# Side-chain swaps in a minibinder against a Mameliella Sel1-like repeat protein

The target is a Sel1-like repeat protein from Mameliella: MYENGLGVEQSDTLAARWYRKAADQGHASAQNSLGVMYIRGRGVAQSDKLATQWYRKSADQGYRYAQYSLGVMYEEGRGVPASPAEAARLYVEGLKLGDDWAVERDVSDWDQATARAMQEKLKKRDLYDGPVDGQIGPDSRDAMRALLPN

The starting design is a 66-residue minibinder: MSLKSKIIRAKILKEILKNLGELAETKNEYLHLVAQGSMKKAKKVKKKLDKLEAKMIKQMEEYEAQ

The two are predicted to dock like this:
Amino acid sequence: MYENGLGVEQSDTLAARWYRKAADQGHASAQNSLGVMYIRGRGVAQSDKLATQWYRKSADQGYRYAQYSLGVMYEEGRGVPASPAEAARLYVEGLKLGDDWAVERDVSDWDQATARAMQEKLKKRDLYDGPVDGQIGPDSRDAMRALLPN
Amino acid sequence: MSLKSKIIRAKILKEILKNLGELAETKNEYLHLVAQGSMKKAKKVKKKLDKLEAKMIKQMEEYEAQ
């Protein structure tokens, strides 16, 4: 027996069109959501390049989840050349905006160059005095926690 | 398209645009919590997201039907 609204593909296509309209109007949350749709190929053809471009627009507006989203693109070299320094900068911006993802991240999930870049940024801010060894342990996490608002 | 349909369509469009920011924000929060592995928090946000998505899909379908 058929009980249907939109099919999954049709719903994704409709959602992508509406997110694009909102993204074009400068809505940072829609810009980030559209980037996610490009990463997953949902409602649009998959594209790391377009995802990164939309994430950048959102991150440039100070949207906290876009700092994380764009940071991962730089850490993994997706849609942009890999840059541990830029990934770390964006994760710091995300923390300052209240996104605790980097604090909660499993130590084994860190790209080692990015983990070292993060420790360098924490050290430069006088929040971390341990070694720059890529080992995100309790001292590194405490330093990151100090960046979170209140 | 008739004038009446254009007027109705414009009204639906205004409501969609008004609500789309909240939908996008809630969806971004949900996906971020899932990526963190924060599944208890993600489930709470999912309930809100499902309601917002159902409402927006209905509004988008009404817009397209005009």
């Amino acid at each position: 027996m058929y009980e249907n609204g939109l099919g999954v593909e049709q719903s994704d296509t409709l959602a992508a069109r509406w997110y694009r309209k909102a993204a074009d109007q400068g809505h940072a949350s829609a810009q980030n959501s559209l980037g996610v749709m490009y990463i997953r190929g949902r409602g649009v053809a998959q594209s790391d390049k377009l995802a990164t471009q939309w994430y950048r627009k959102s991150a440039d507006q100070g949207y906290r989840y876009a700092q994380y989203s764009l940071g991962v693109m730089y850490e993994e070299g997706r849609g942009v050349p890999a840059s541990p320094a830029e990934a770390a900068r964006l994760y710091v911006e995300g923390l300052k905006l209240g996104d605790d993802w980097a604090v909660e991240r499993d130590v084994s999930d860190w790209d080692q160059a990015t983990a070292r870049a993060m420790q360098e940024k924490l050290k430069k801010r006088d929040l971390y005095d341990g070694p720059v060894d890529g080992q995100i342990g309790p001292d590194s996490r405490d330093a990151m926690r100090a960046l979170l608002p209140n | 398209m008739s004038l009446k349909s254009k007027i109705i369509r414009a009204k639906i469009l205004k409501e969609i645009l008004k609500n789309l920011g909240e939908l996008a924000e809630t969806k971004n929060e949900y996906l971020h919590l899932v990526a963190q592995g924060s599944m208890k928090k993600a489930k709470k946000v999912k309930k809100k997201l499902d309601k917002l998505e159902a409402k927006m899909i209905k509004q988008m379908e009404e817009y397209e039907a005009q």

All structures and binding effects described here are computed by a model, not measured.

1. The first candidate carries L31W in the binder's first helix, where the leucine only grazes target V36 and R40. Computed binding is essentially unchanged, and the starting design remains the parent. The tryptophan does settle against both residues, but binder G21 loses its backbone hydrogen bond to target S29, so gains and losses may cancel.

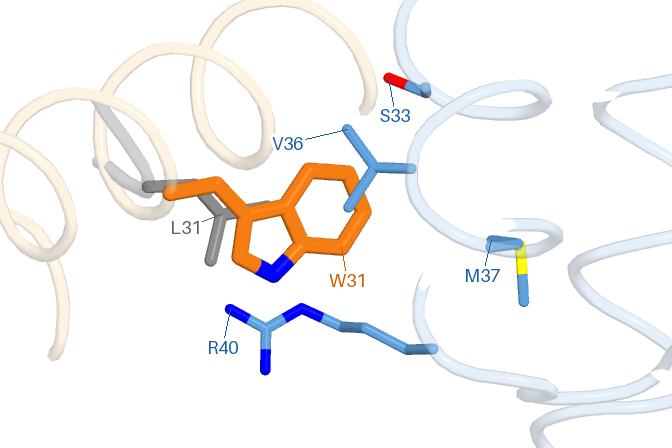
L31W beside target V36 and R40, with the old side chain in gray, the new one in orange and target residues in blue. Only one of the repeated predictions is pictured each time, with dashes for its possible hydrogen bonds; only those that persist from model to model count as bonds in the text.

2. N28H replaces an asparagine that hydrogen-bonds to target N32, S33, Y63 and the backbone of S29, and also lies against Y65. This candidate is predicted to bind worse and is dropped. It cannot be placed reliably on the target, so its contacts are unknown. Plausibly, a ring cannot reproduce the hydrogen-bond geometry of the smaller amide.

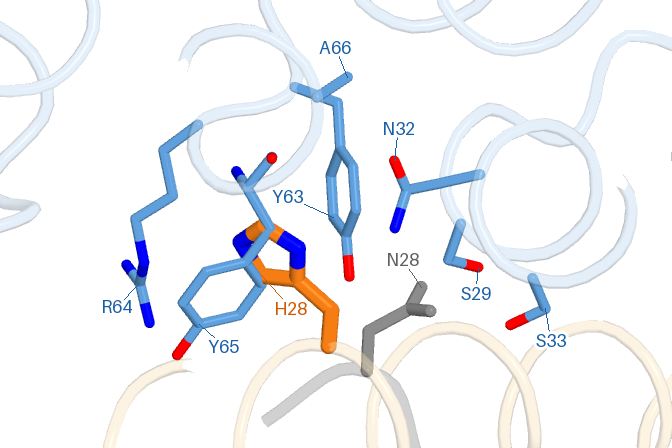
N28H overlaid on the parent's pose, among target S29, N32, S33, Y63 and Y65.

3. Next is E29M, at a glutamate that rests on target Y65. The swap is predicted to be harmless but brings no gain, so the parent stays. Methionine leans on the same ring, which suggests that this contact needs the aliphatic stem of the side chain more than its negative charge.

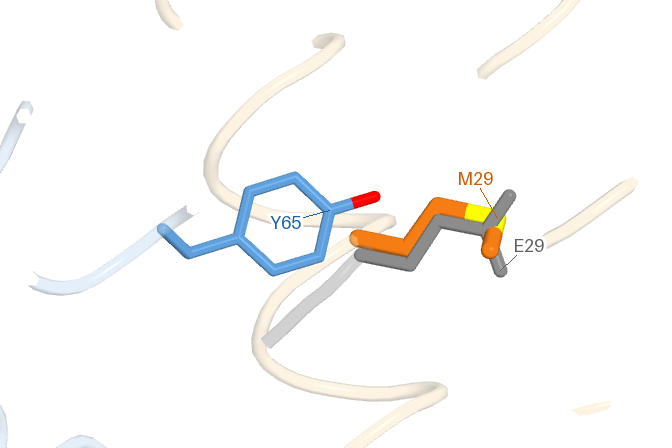
E29M next to target Y65.

4. G21P and E29K come together. In the parent, the glycine makes a backbone hydrogen bond to target S29 and the glutamate touches target Y65. Computed binding goes up sharply, and this candidate becomes the parent. Proline keeps the hydrogen bond and adds packing against target H27, lysine stays on Y65, and binder L31 closes onto target R40. The proline's extra contact and rigid backbone offer one explanation, but the charge reversal could also matter, and neither swap is tested alone.

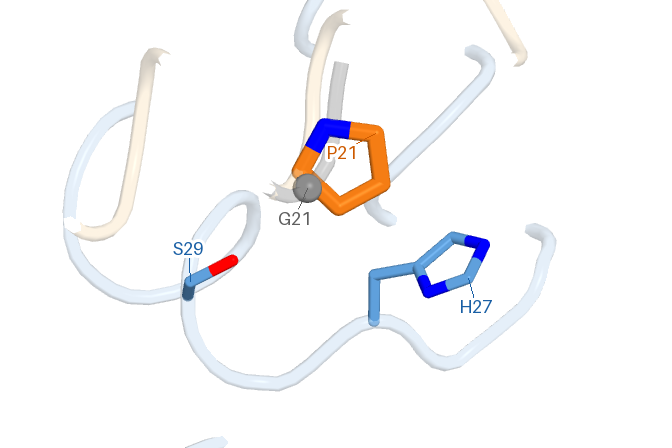
G21P with target H27 and S29.

5. This candidate combines N28D, at the asparagine bonded to target S29, N32, S33 and Y63, with L31E, at the leucine against target R40. It is expected to be a weaker binder and is set aside. The glutamate forms a salt bridge with R40, while the aspartate keeps hydrogen bonds to N32 and Y63 but loses those to S29 and S33. A carboxylate cannot donate hydrogen bonds as an amide does, which may explain the loss, though this pair alone cannot assign blame.

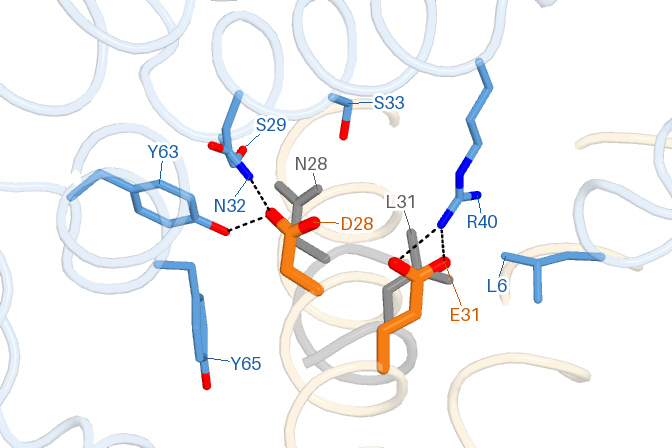
N28D and L31E with target S29, N32, S33, R40, Y63 and Y65.

6. On the binder's second helix, M56F changes a methionine that lies against target W18. The calculation favors the swap, and it is carried forward. Phenylalanine holds on to W18 and also reaches target A15, while binder I57 picks up target Y2. A flat, rigid ring probably covers this hydrophobic helix face better than a flexible methionine.

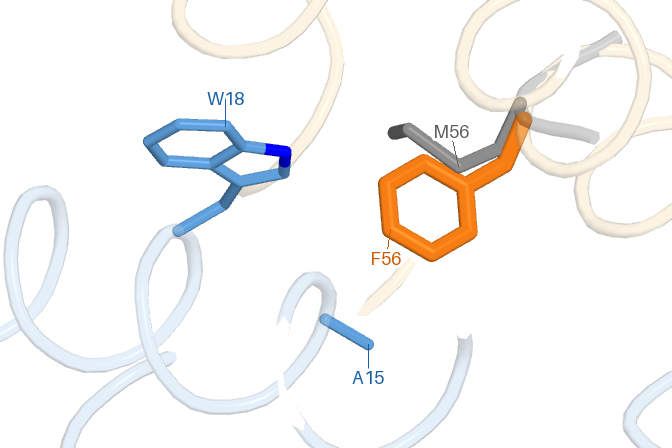
M56F beside target A15 and W18.

7. A24G removes a methyl group that sits against target S29. The candidate is predicted to bind far worse, and the parent is retained. Glycine makes only glancing contact with target Y19, S33 and Y63. The likely cost is a gap in the interface together with a more flexible backbone in the middle of the binder's first helix.

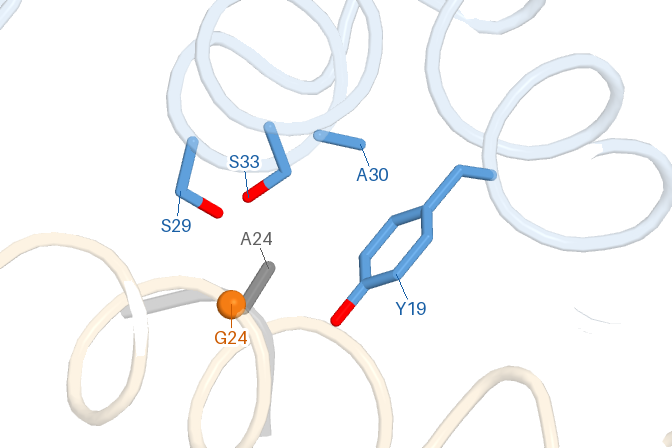
A24G facing target Y19, S29, A30 and S33.

8. E61Q neutralizes a second-helix glutamate that touches L6 in a target loop. Computed binding holds level, so the swap is not kept. Glutamine finds no lasting partner on the target, which suggests that the contact with L6 contributes little.

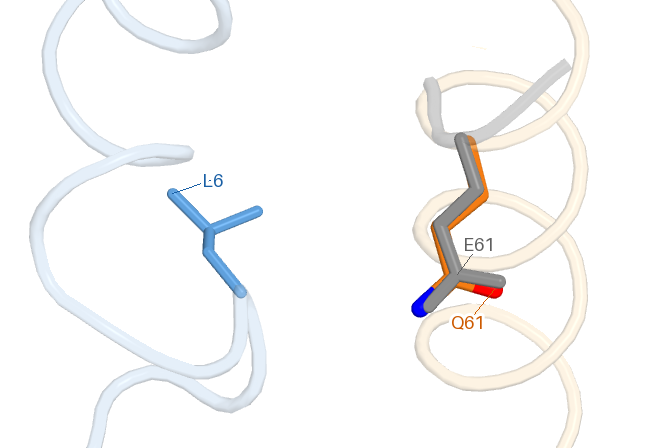
E61Q near target L6.

9. E25L and M60F alter both helices at once. The glutamate hydrogen-bonds to target Y63 and lies against it, and the methionine contacts target L14 and A15. The pair is strongly disfavored by the calculation and is discarded. No dependable bound arrangement emerges, so contacts cannot explain the result. Leucine cannot make the hydrogen bond, and phenylalanine might crowd the target helix; either or both could be responsible.

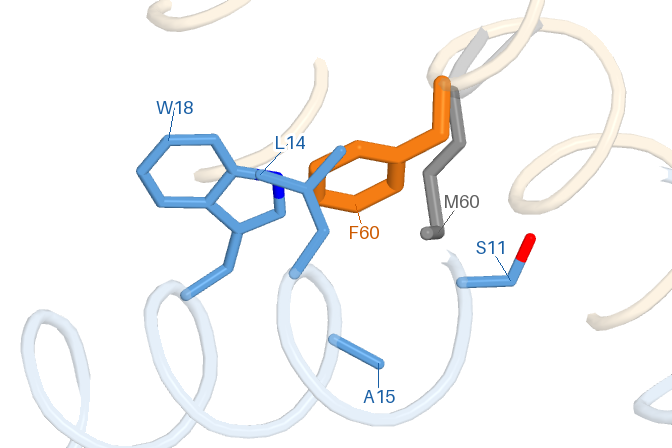
M60F superimposed on the parent's pose, with target S11, L14, A15 and W18.

10. I57D puts a charge in place of the second-helix isoleucine that touches target Y2. The candidate is expected to bind about as well as the parent, which stays. Aspartate makes no persistent contact with the target, so the packing against Y2 appears dispensable.

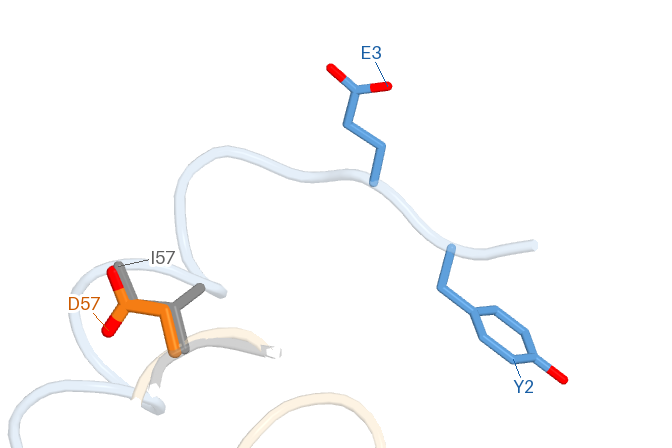
I57D near target Y2 and E3.

11. Here H32V is paired with I57V. The histidine nestles among target Y65, Y68, D99 and W101 and hydrogen-bonds to D99, while the isoleucine touches target Y2. Computed binding goes down steeply, and neither swap is kept. V32 still meets the aromatic residues but loses D99 altogether, and V57 just brushes target S11. Since position 57 tolerates even aspartate, the missing histidine and its hydrogen bond are the likelier cause.

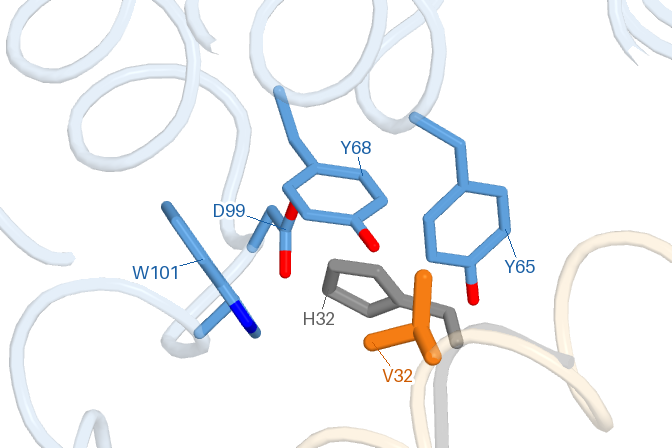
H32V among target Y65, Y68, D99 and W101.

12. L31E now appears alone, again replacing the leucine against target R40. It is predicted to be neutral, and the parent is unchanged. The salt bridge to R40 forms, but perhaps only repays the cost of desolvating the charges and giving up the leucine's packing. Although the parent has since gained F56, this points to N28D as the damaging swap in candidate 5.

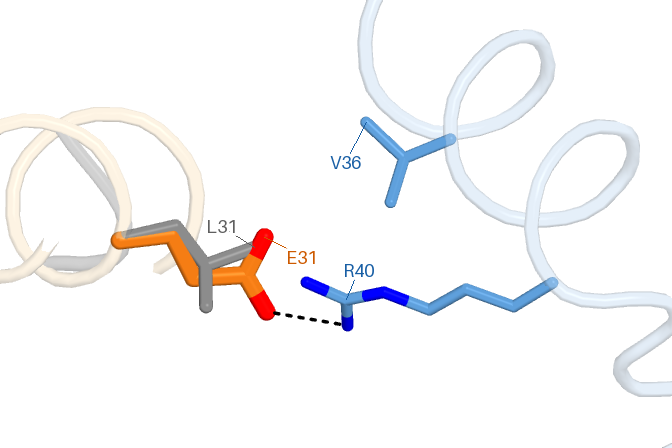
L31E with target V36 and R40.

13. A24L enlarges the alanine that rests on target S29. The calculation shows no real preference, so alanine stays. Leucine fits against target Y19, S29, A30 and S33, and binder K27 gains a hydrogen bond to Y19, but the second helix gives up contacts with target Y2 and A15. Taken with the glycine result, this suggests that the position needs a helix-friendly side chain, with no net reward for bulk beyond a methyl.

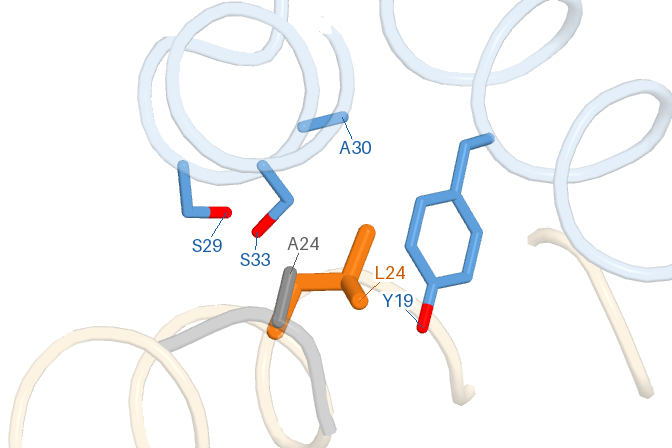
A24L facing target Y19, S29, A30 and S33.

14. L13A trims a first-helix leucine that leans on target W18. The swap is predicted to be helpful, and the candidate takes over as parent. Alanine still touches W18, and binder L17, a helical turn along, now reaches target A22. The smaller side chain may let the helix seat more comfortably around the tryptophan, though the contacts change too little to be sure.

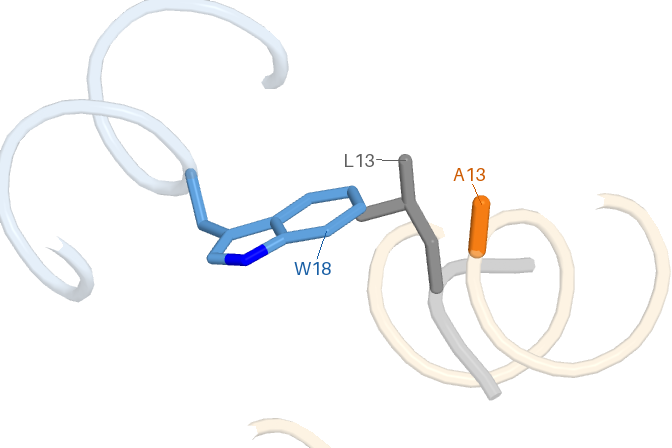
L13A next to target W18.

15. L17Y changes the leucine spanning target W18, K21 and A22, and K29L changes the lysine on target Y65. With both swaps the design is predicted to bind worse, so the parent stands. Tyrosine keeps W18 and K21 but not A22; leucine stays on Y65, while binder N28 slips off that ring. The tyrosine may fit its site poorly, or the lysine's charge may be missed, and the two effects cannot be separated.

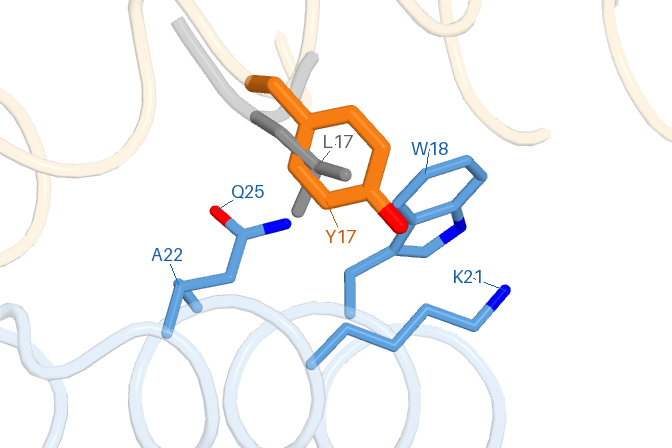
L17Y with target W18, K21, A22 and Q25.

16. E64V replaces a glutamate near the binder's C-terminus that lies against target L14. Computed binding hardly moves, and the swap is left out. The shorter valine only skims L14, so this peripheral contact probably matters little.

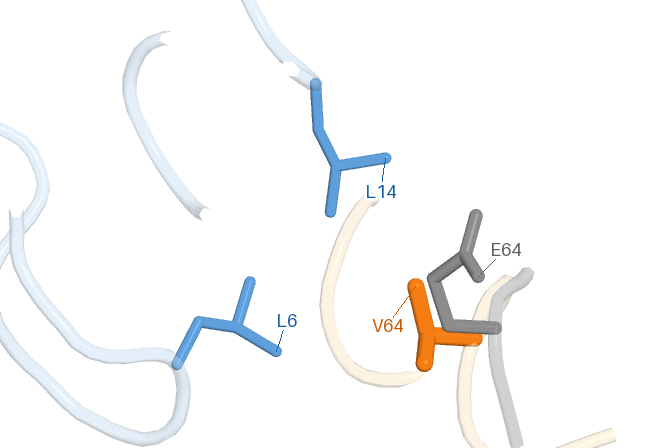
E64V near target L6 and L14.

The best design of the series is candidate 14, which carries L13A, G21P, E29K and M56F. It has a confidently modelled interface and is expected to be a much stronger binder than the starting design.

Its sequence is: MSLKSKIIRAKIAKEILKNLPELAETKNKYLHLVAQGSMKKAKKVKKKLDKLEAKFIKQMEEYEAQ

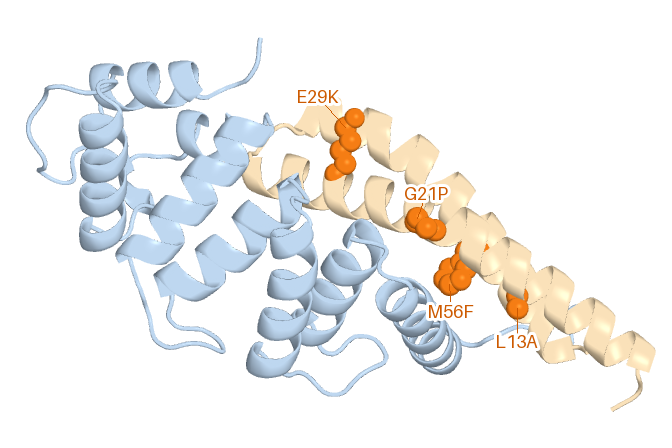
The whole final complex, with the target in pale blue, the binder in pale orange and the side chains that differ from the start as orange spheres.

The predictions favor a binder that pairs precise hydrogen bonding with well-fitted hydrophobic packing. On the polar side, they favor an amide at binder 28 for target S29, N32, S33 and Y63, and probably a histidine at 32 to reach target D99 among the aromatic rings. Binder E25, bonded to target Y63, is best retained, although it is never changed alone. Proline at 21, against target H27, and lysine at 29, against target Y65, are favored as a pair, and position 24 accepts alanine or leucine. Around target W18, the preference is for a small alanine at binder 13 and an aromatic ring at 56, alongside the binder's I16, L17, L20, M60 and Y63.

The calculations argue against glycine at 24, histidine or probably aspartate at 28, and the combinations E25L with M60F, H32V with I57V, and L17Y with K29L. Binder positions 31, 57, 61 and 64 tolerate the single swaps tried, and neither extra bulk nor a salt bridge at 31 raises computed binding.